# Nanobody substitutions against a transglycosylase SLT domain

The nanobody covers a mostly helical surface of a transglycosylase SLT domain-containing protein from Gammaproteobacteria. Tyrosines, leucines and methionine give this surface a hydrophobic character, while aspartates and a histidine offer hydrogen-bonding partners. All structures and binding effects here are computed, and none is measured.

Target sequence: MKGVAFGISLSLIPLSSMAADCFDMAGRDYKIDPDLLRAISWQESRFKIDAIGRNPVTGYGSGLMQIDSQHFNELSRYGIKPDHLLSDACLNIYTGAYYLAQA

Starting nanobody: QVQLVESGGGLVQPGGSLRLSCAASGFNLRYYEMYWVRQAPGKGPEWLSHMSADGSSTKYTDSVKGRFTISRDNAKNTLYLQMNSLKPDDTAVYYCVATFVLDGRLPYWGQGTQVTVSS

Structure prediction before any mutation:
């Protein structure tokens, strides 16, 4: 990786803009409107970190963004375990944003 | 609140040692590729070291190999850089940098800590 900070190496990012919750952080990272991520989380789980929703075709959804169980083998290769998706809100949001960005 | 905060910098004599810490809050470091980067006055950033998210792989640029050691403590949510045999050329601001393990597109940077190696 070449050694240039992306567009911000010559200035400090204001702490308040980086203190946002993980919806804002993941939205920035994956170029998705953070309010869309929030709306999806509300629709999918009502913001319940440990929500489990049935999907009769693909299995079940886990947590805030209802991460589909069909992805669990791929996620395990990166050290992301299914029970962590029910207990780590930031991991769940980031994982959901990742799959949205692939669409 | 999501942050990366570096600490442990300071003034040290040539040949000395420092241990830098990078504390993460608001997210779990275990799901991030981690880097140490430094920037000396008037120079571009230099990417010094990398540790994979699972800790199984570490890499170093030639200028620090054998002198610097990257490590992490997931229980404390903290990344470390042990710096030995310091030289005046190591004088810089040191940053920790994180990218999410699932194809993270934009790195997340800490605020940096100053290291000065001088007689």
């Amino acid at each position: 990786m070449k050694g240039v900070a992306f567009g911000i190496s010559l200035s400090l990012i204001p702490l308040s803009s980086m203190a946002a919750d993980c919806f804002d952080m993941a939205g920035r990272d994956y170029k998705i409107d953070p309010d869309l991520l929030r709306a999806i989380s509300w629709q999918e789980s009502r913001f319940k970190i440990d929500a489990i929703g049935r999907n009769p075709v693909t299995g079940y959804g886990s947590g805030l963004m209802q991460i589909d169980s069909q992805h669990f083998n791929e996620l395990s290769r990166y050290g992301i375990k299914p029970d962590h998706l029910l207990s780590d809100a930031c991991l769940n949001i980031y994982t959901g944003a990742y799959y949205l960005a692939q669409a | 609140q999501v942050q990366l905060v570096e600490s442990g910098g300071g003034l040290v004599q040539p040949g000395g040692s420092l241990r830098l810490s990078c504390a993460a809050s608001g997210f779990n470091l275990r799901y991030y590729e981690m880097y140490w980067v430094r920037q000396a006055p008037g120079k571009g950033p230099e990417w010094l070291s990398h540790m994979s998210a699972d800790g199984s792989s570490t890499k170093y640029t030639d200028s620090v190999k054998g002198r610097f050691t990257i490590s992490r403590d997931n229980a404390k949510n903290t990344l470390y850089l042990q710096m030995n045999s310091l030289k005046p050329d190591d004088t810089a601001v040191y940053y920790c940098v994180a990218t999410f393990v699932l194809d993270g597109r934009l790195p997340y940077w800490g605020q940096g800590t100053q290291v000065t190696v001088s007689s």

Numbering is sequential along each chain, with no antibody scheme applied. At the start, the binder's CDR1 loop lies against target M25, I80, H84, D88, C90 and L91, and its CDR3 loop reaches from target D29 and Y30 to Y78 and Y98. Each trial is compared with the parent, the best design so far.

## Trial 1: G26Q and L102F

G26 in CDR1 grazes target C22 and C90. L102 in CDR3 nestles among target L75, Y78, I80, T95 and Y98, and its backbone hydrogen-bonds to target Y30. The pair is predicted to destabilize the complex greatly. The variant cannot be placed reliably; phenylalanine may crowd the leucine's pocket, but G26Q could also be responsible.

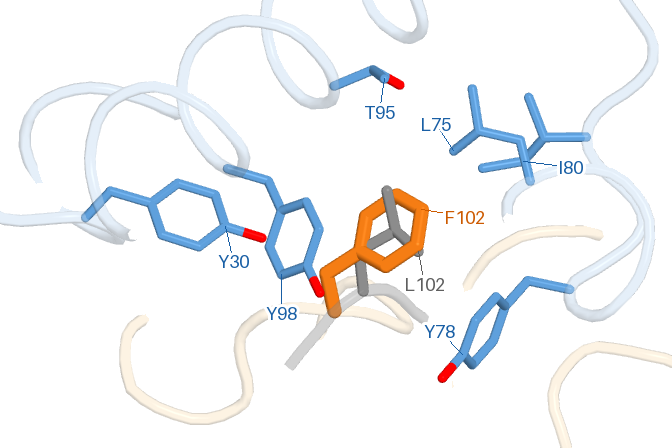
L102F is overlaid on the parent's pose near target L75, Y78 and Y98, with the old side chain gray, the new one orange and target residues blue. These views use one predicted model apiece and draw its polar contacts as dashes; only those that persist from model to model count as bonds in the text.

## Trial 2: Y31K and Y108A

Y31 in CDR1 rests against target I80, H84 and L91 and hydrogen-bonds to H84, while Y108 in CDR3 touches target M25. The variant is predicted to bind much more weakly, and its position is uncertain. Removing both rings probably sacrifices hydrophobic contact at two separate sites.

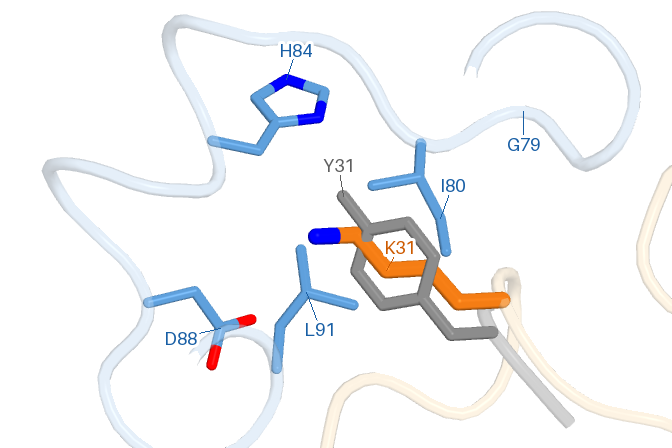
Y31K is laid onto the parent's pose beside target I80, H84 and L91.

## Trial 3: G104Y and Y108L

In CDR3, G104 brushes target D29 and Y30, and Y108 meets target M25. These substitutions are expected to reduce affinity. No dependable binding geometry emerges. The loop may need glycine's flexibility, or leucine may cover the methionine less well than a ring does.

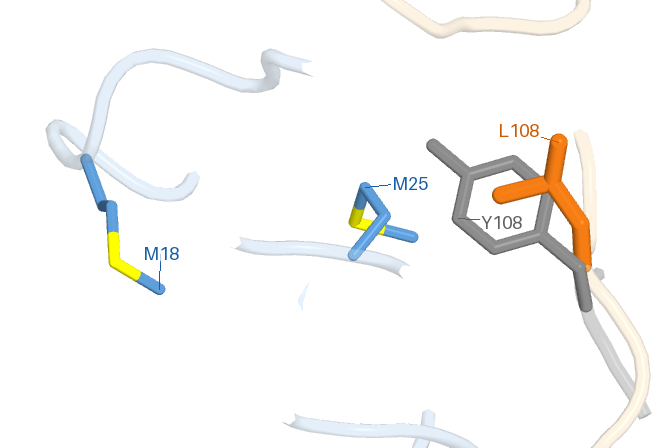
Y108L is shown with target M18 and M25.

## Trial 4: P107I

P107 in CDR3 makes no consistent contact with the target. With isoleucine here, the nanobody is predicted to bind worse, and its placement is unresolved. Contacts do not explain the result, although proline's rigid backbone may help position its neighbors.

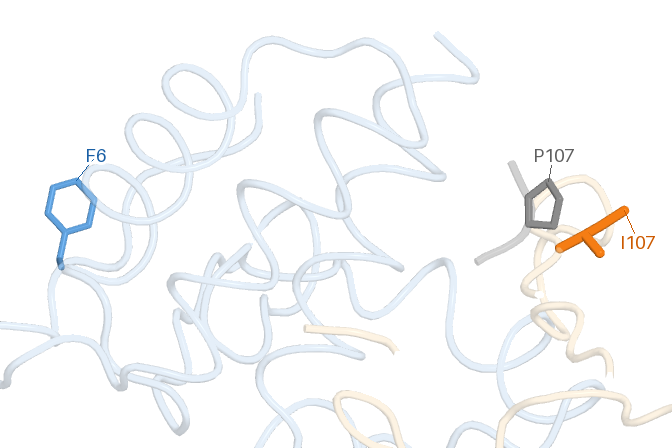
P107I is shown with target F6.

## Trial 5: N28M and Y32V

Within CDR1, N28 hydrogen-bonds to target D88 and Y32 leans on target M25. Together, the substitutions are expected to reduce affinity sharply. New contacts cannot be assigned, but methionine lacks asparagine's hydrogen-bond donor and valine lacks tyrosine's reach, so either could contribute.

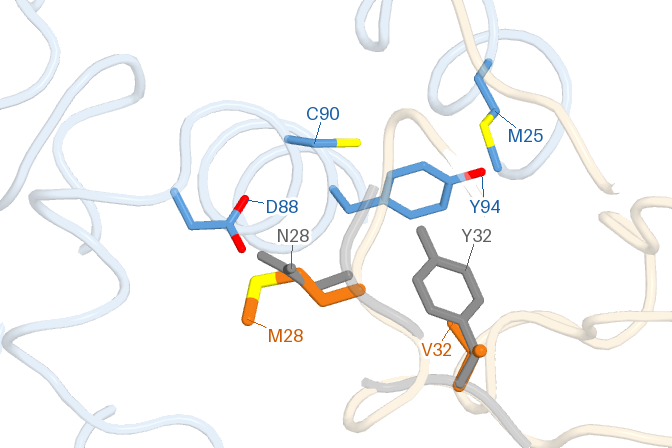
N28M and Y32V are superimposed on the parent's pose near target M25, D88 and Y94.

## Trial 6: Y32I and Y35G

Binder Y32 contacts target M25, whereas Y35, also in CDR1, has no stable target partner. Much weaker binding is predicted, with no trustworthy arrangement of the two proteins. Isoleucine may be a poor replacement for the ring, and glycine at 35 may weaken the nanobody's own fold.

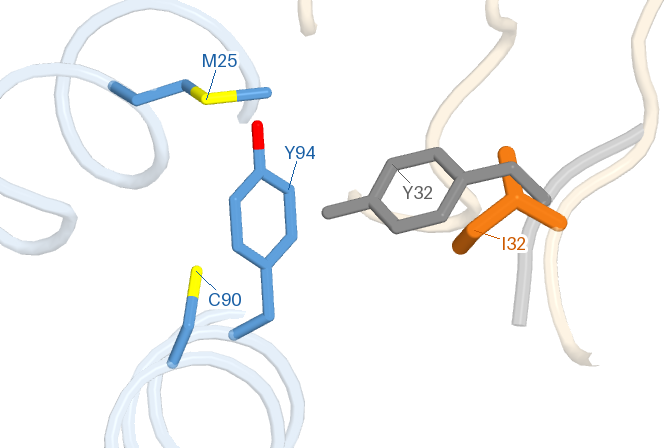
Y32I is overlaid on the parent's pose with target M25, C90 and Y94.

## Trial 7: Y32Q and L102F

Binder Y32 sits against target M25, and L102 occupies the pocket between target L75, Y78, I80, T95 and Y98. This combination is predicted to destabilize the complex and leaves the interface undefined. The result is consistent with preferences for a ring at 32 and leucine at 102, though it isolates neither.

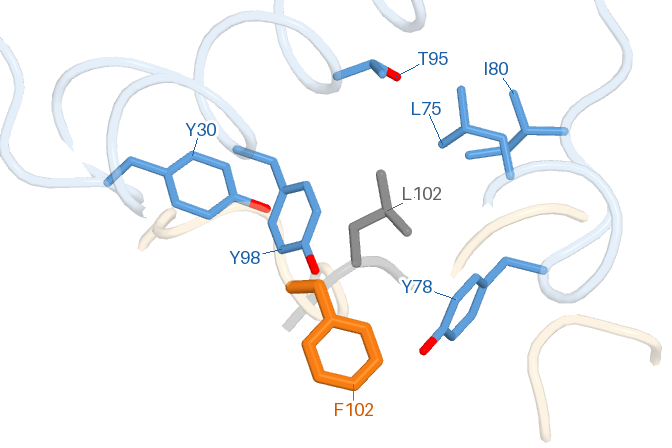
L102F is laid onto the parent's pose among target Y78, I80, T95 and Y98.

## Trial 8: L106F

L106 in CDR3 touches target D29 and hydrogen-bonds to it through the backbone. Phenylalanine is expected to enhance affinity, and this variant becomes the parent.

F106 contacts both D29 and Y30 of the target, without that hydrogen bond. Binder D103 gains a hydrogen bond to Y30 as L102 loses its own, V101 reaches target I80, and F27 and Y32 lose contact with target M25. Aromatic contact with Y30 plausibly helps outweigh the losses.

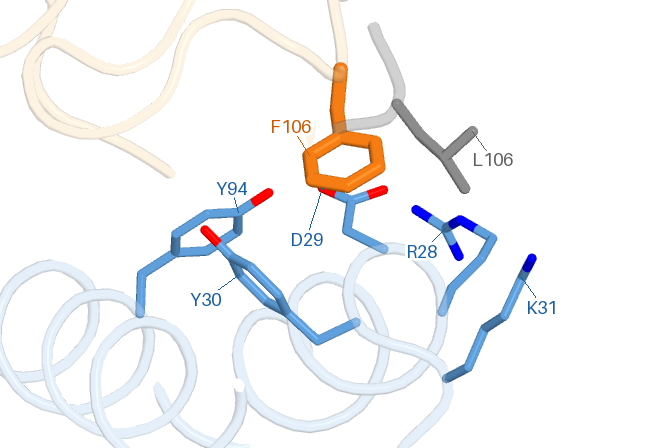
L106F is shown with target R28, D29, Y30 and K31.

## Trial 9: F100Q

F100 in CDR3 lies against target I80, L91 and Y94. This single substitution is predicted to destabilize the complex severely, and no reliable binding mode remains. A polar amide is probably a poor replacement for a ring on so hydrophobic a patch.

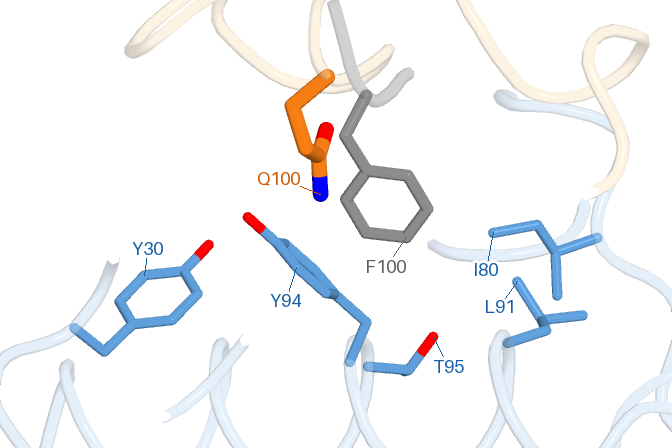
F100Q is superimposed on the parent's pose near target I80, L91 and Y94.

## Trial 10: D103I

D103 in CDR3 hydrogen-bonds to target Y30 and touches target Y98. The variant is predicted to bind far worse. I103 only skims those tyrosines, and binder F106 loses contact with Y30, although Y108 gains contact with target M25. The likely cost is that isoleucine's side chain cannot accept a hydrogen bond and is less suited to a partly polar setting.

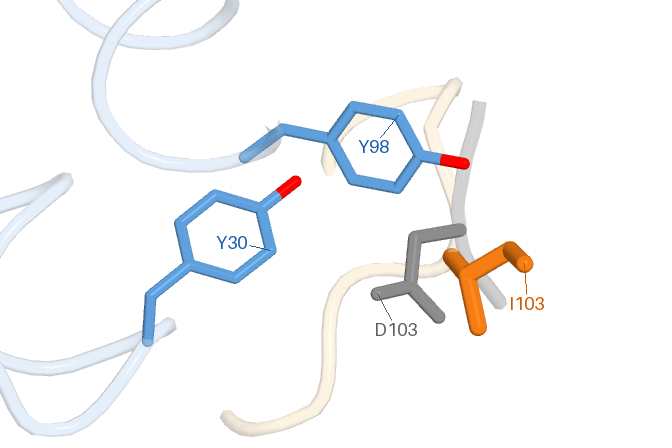
D103I is shown with target Y30 and Y98.

## Trial 11: Y31W and D103R

Binder Y31 contacts target I80, H84 and L91, with a hydrogen bond to H84. D103 bonds to target Y30 and touches Y98. The double variant is predicted to bind more tightly, so both substitutions join L106F in the parent.

W31 keeps the tyrosine's neighbors, adds target G79 and hydrogen-bonds to target D88 instead of H84. R103 makes only glancing contacts. The nanobody shifts, bringing V2 against target A20 and C22 and F27 against M25, while V101 leaves target I80 and F106 leaves Y30. The indole's larger face and NH donor may explain the gain, but neither substitution is tested alone.

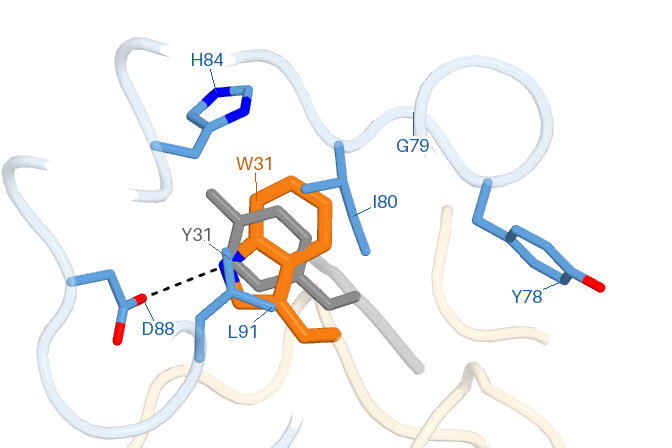
Y31W is shown with target G79, I80, H84, D88 and L91.

## Trial 12: V101M and F106L

V101 in CDR3 touches target Y78. F106 lies along target R28 and D29, with a backbone hydrogen bond to D29. The substitutions are expected to reduce affinity. Both new residues keep these partners, but binder L102 loses target L75 and T95, suggesting that it is less well seated in its pocket.

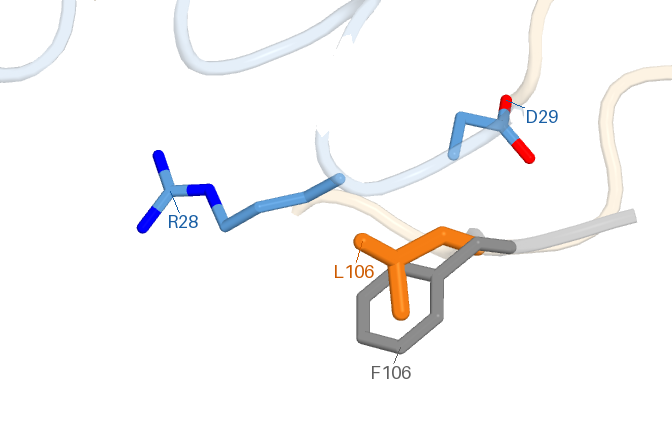
F106L is shown beside target R28 and D29.

## Trial 13: F106L and Y108I

Binder F106 contacts target R28 and D29, and Y108 rests on target M25. Weaker binding is predicted for this pair. L106 preserves its position's contacts, but I108 hardly reaches target M25 and Y94. Binder F27 and Y32 lose M25, Y32 also loses Y94, and R105 approaches target K31. Poorer packing and repulsion between positive charges may both contribute.

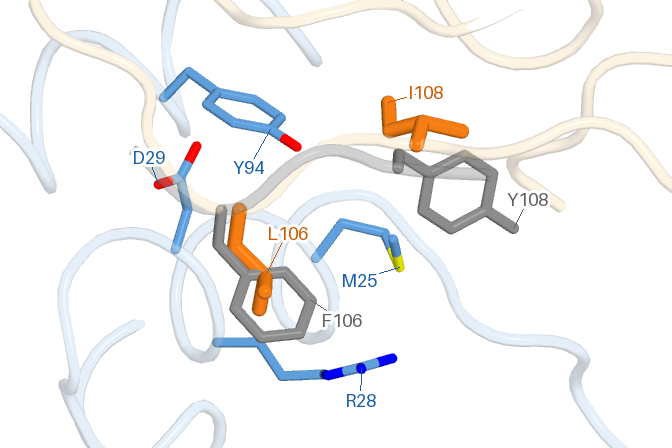
F106L and Y108I are shown with target M25, R28, D29 and Y94.

## Trial 14: V101M and Y108I

Binder V101 meets target Y78, and Y108 meets target M25. The variant is predicted to bind worse. Both contacts survive, yet the nanobody moves: V2 loses target A20, F27 and Y32 lose M25, and R105 nears target K31. The resemblance to trial 13 suggests, without proving, that the shared Y108I disturbs the packing around M25.

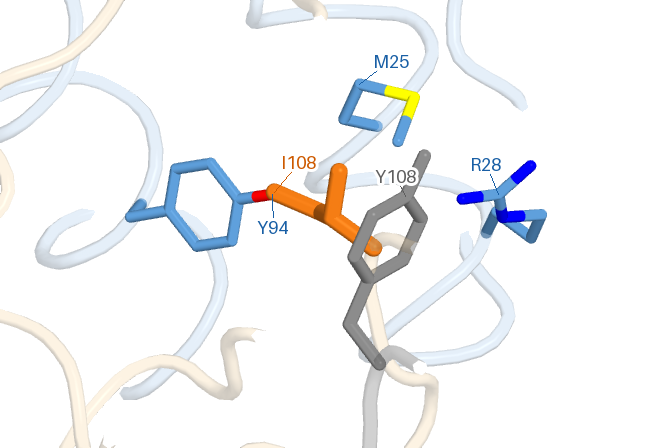
Y108I is shown with target M25, R28 and Y94.

## Trial 15: R103V

Binder R103 has only faint contact with target Y30, Y78, Y98 and Q102. Valine is expected to reduce affinity greatly. The binding orientation changes, and V103 merely grazes Y30. Such light contacts do not explain so large an effect. Taken with D103I, it suggests that this loop position tolerates hydrophobic, beta-branched side chains poorly.

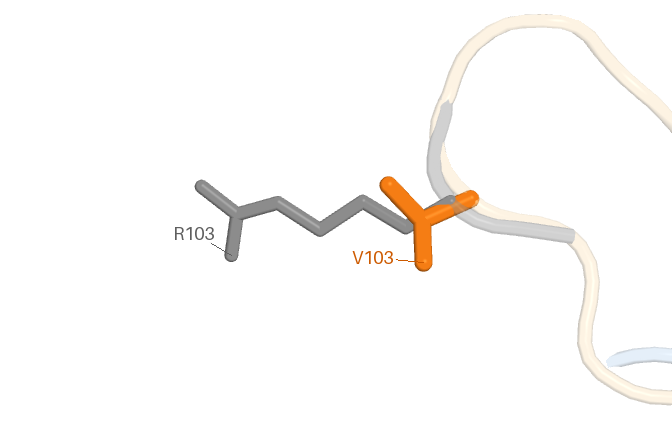
R103V is shown with the parent laid onto the new pose and no target residue near enough to draw.

## Trial 16: F27L and R105K

F27 in CDR1 contacts target M25 and C90, and the backbone of R105 in CDR3 hydrogen-bonds to target D29. The pair is predicted to destabilize the complex. K105 retains the bond, but L27 only brushes M25. As the nanobody shifts, V2 loses its contacts with target A20 and D21, including a backbone hydrogen bond. New hydrogen bonds from Y32 to target Y94 and from R103 to target Y78 apparently do not compensate.

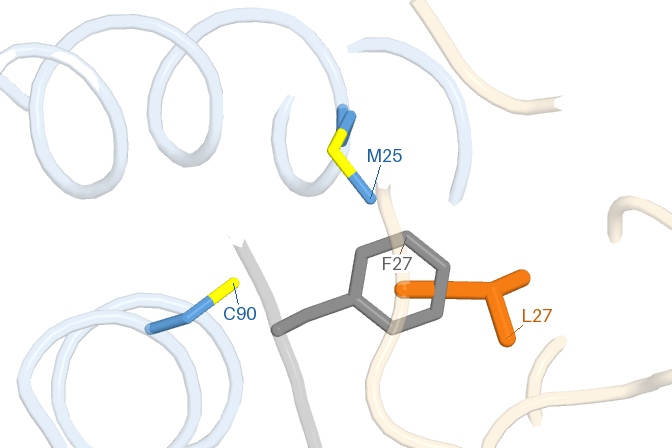
F27L is shown with target M25 and C90.

## Trial 17: Y32W and R103D

Binder Y32 lies against target M25 and Y94, while R103 skims target Y30, Y78, Y98 and Q102. These substitutions are predicted to stabilize the complex, and both are kept.

W32 has the same partners as the tyrosine. The restored D103 hydrogen-bonds to target Y30 and contacts Y30 and Y98. In the shifted complex, F106 regains Y30, while V2 loses target A20, F27 loses M25 and L102 loses its backbone bond to Y30. The broader ring, the recovered aspartate bond or both could account for the gain.

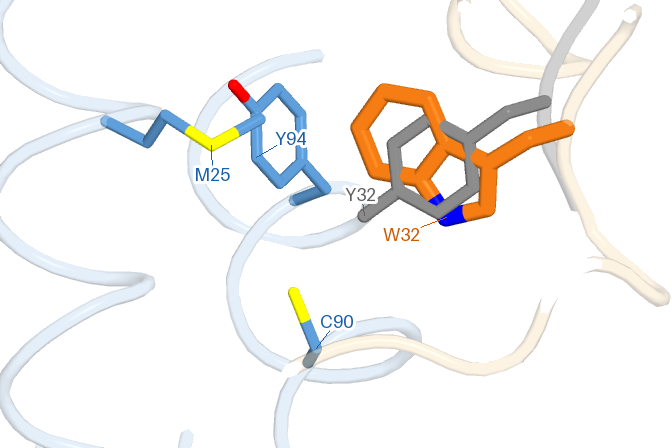
Y32W is shown with target M25, C90 and Y94.

## What the predictions favor

The best design comes from trial 17 and differs from the start by Y31W, Y32W and L106F. It is predicted to bind far better than the starting nanobody, with a confidently modelled interface.

Final nanobody: QVQLVESGGGLVQPGGSLRLSCAASGFNLRWWEMYWVRQAPGKGPEWLSHMSADGSSTKYTDSVKGRFTISRDNAKNTLYLQMNSLKPDDTAVYYCVATFVLDGRFPYWGQGTQVTVSS

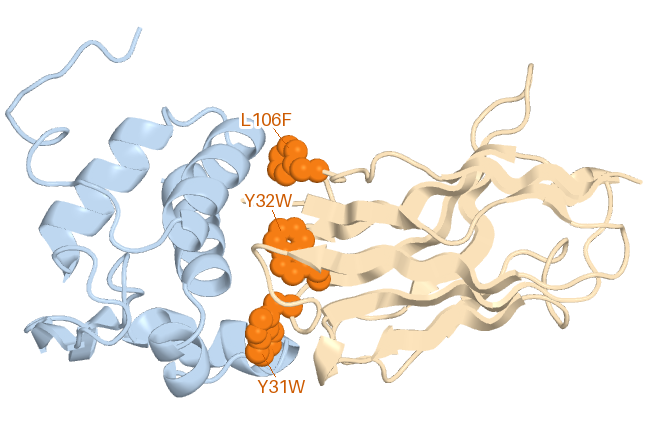
The final complex shows the target in pale blue and the binder in pale orange, with the side chains of Y31W, Y32W and L106F as orange spheres.

The predictions favor broad aromatic coverage of this target. In CDR1, that means tryptophan at 31, covering target G79, I80, H84 and L91 and bonding to D88, and a large ring at 32 against target M25 and Y94. Both tryptophans arrive alongside another substitution, so their individual contributions are inferred.

In CDR3, single substitutions support phenylalanine at 100 against target L91 and Y94, phenylalanine at 106 beside target D29 and Y30, and proline at 107. Position 103 favors a charged residue, with aspartate able to bond to target Y30. Paired substitutions suggest keeping leucine at 102 in its hydrophobic pocket, and rings at 27 and 108 by target C90 and M25, respectively.

The clearest changes to avoid are glutamine at 100 and isoleucine or valine at 103. More broadly, every variant that trades an interface ring for a nonaromatic side chain is predicted to bind worse.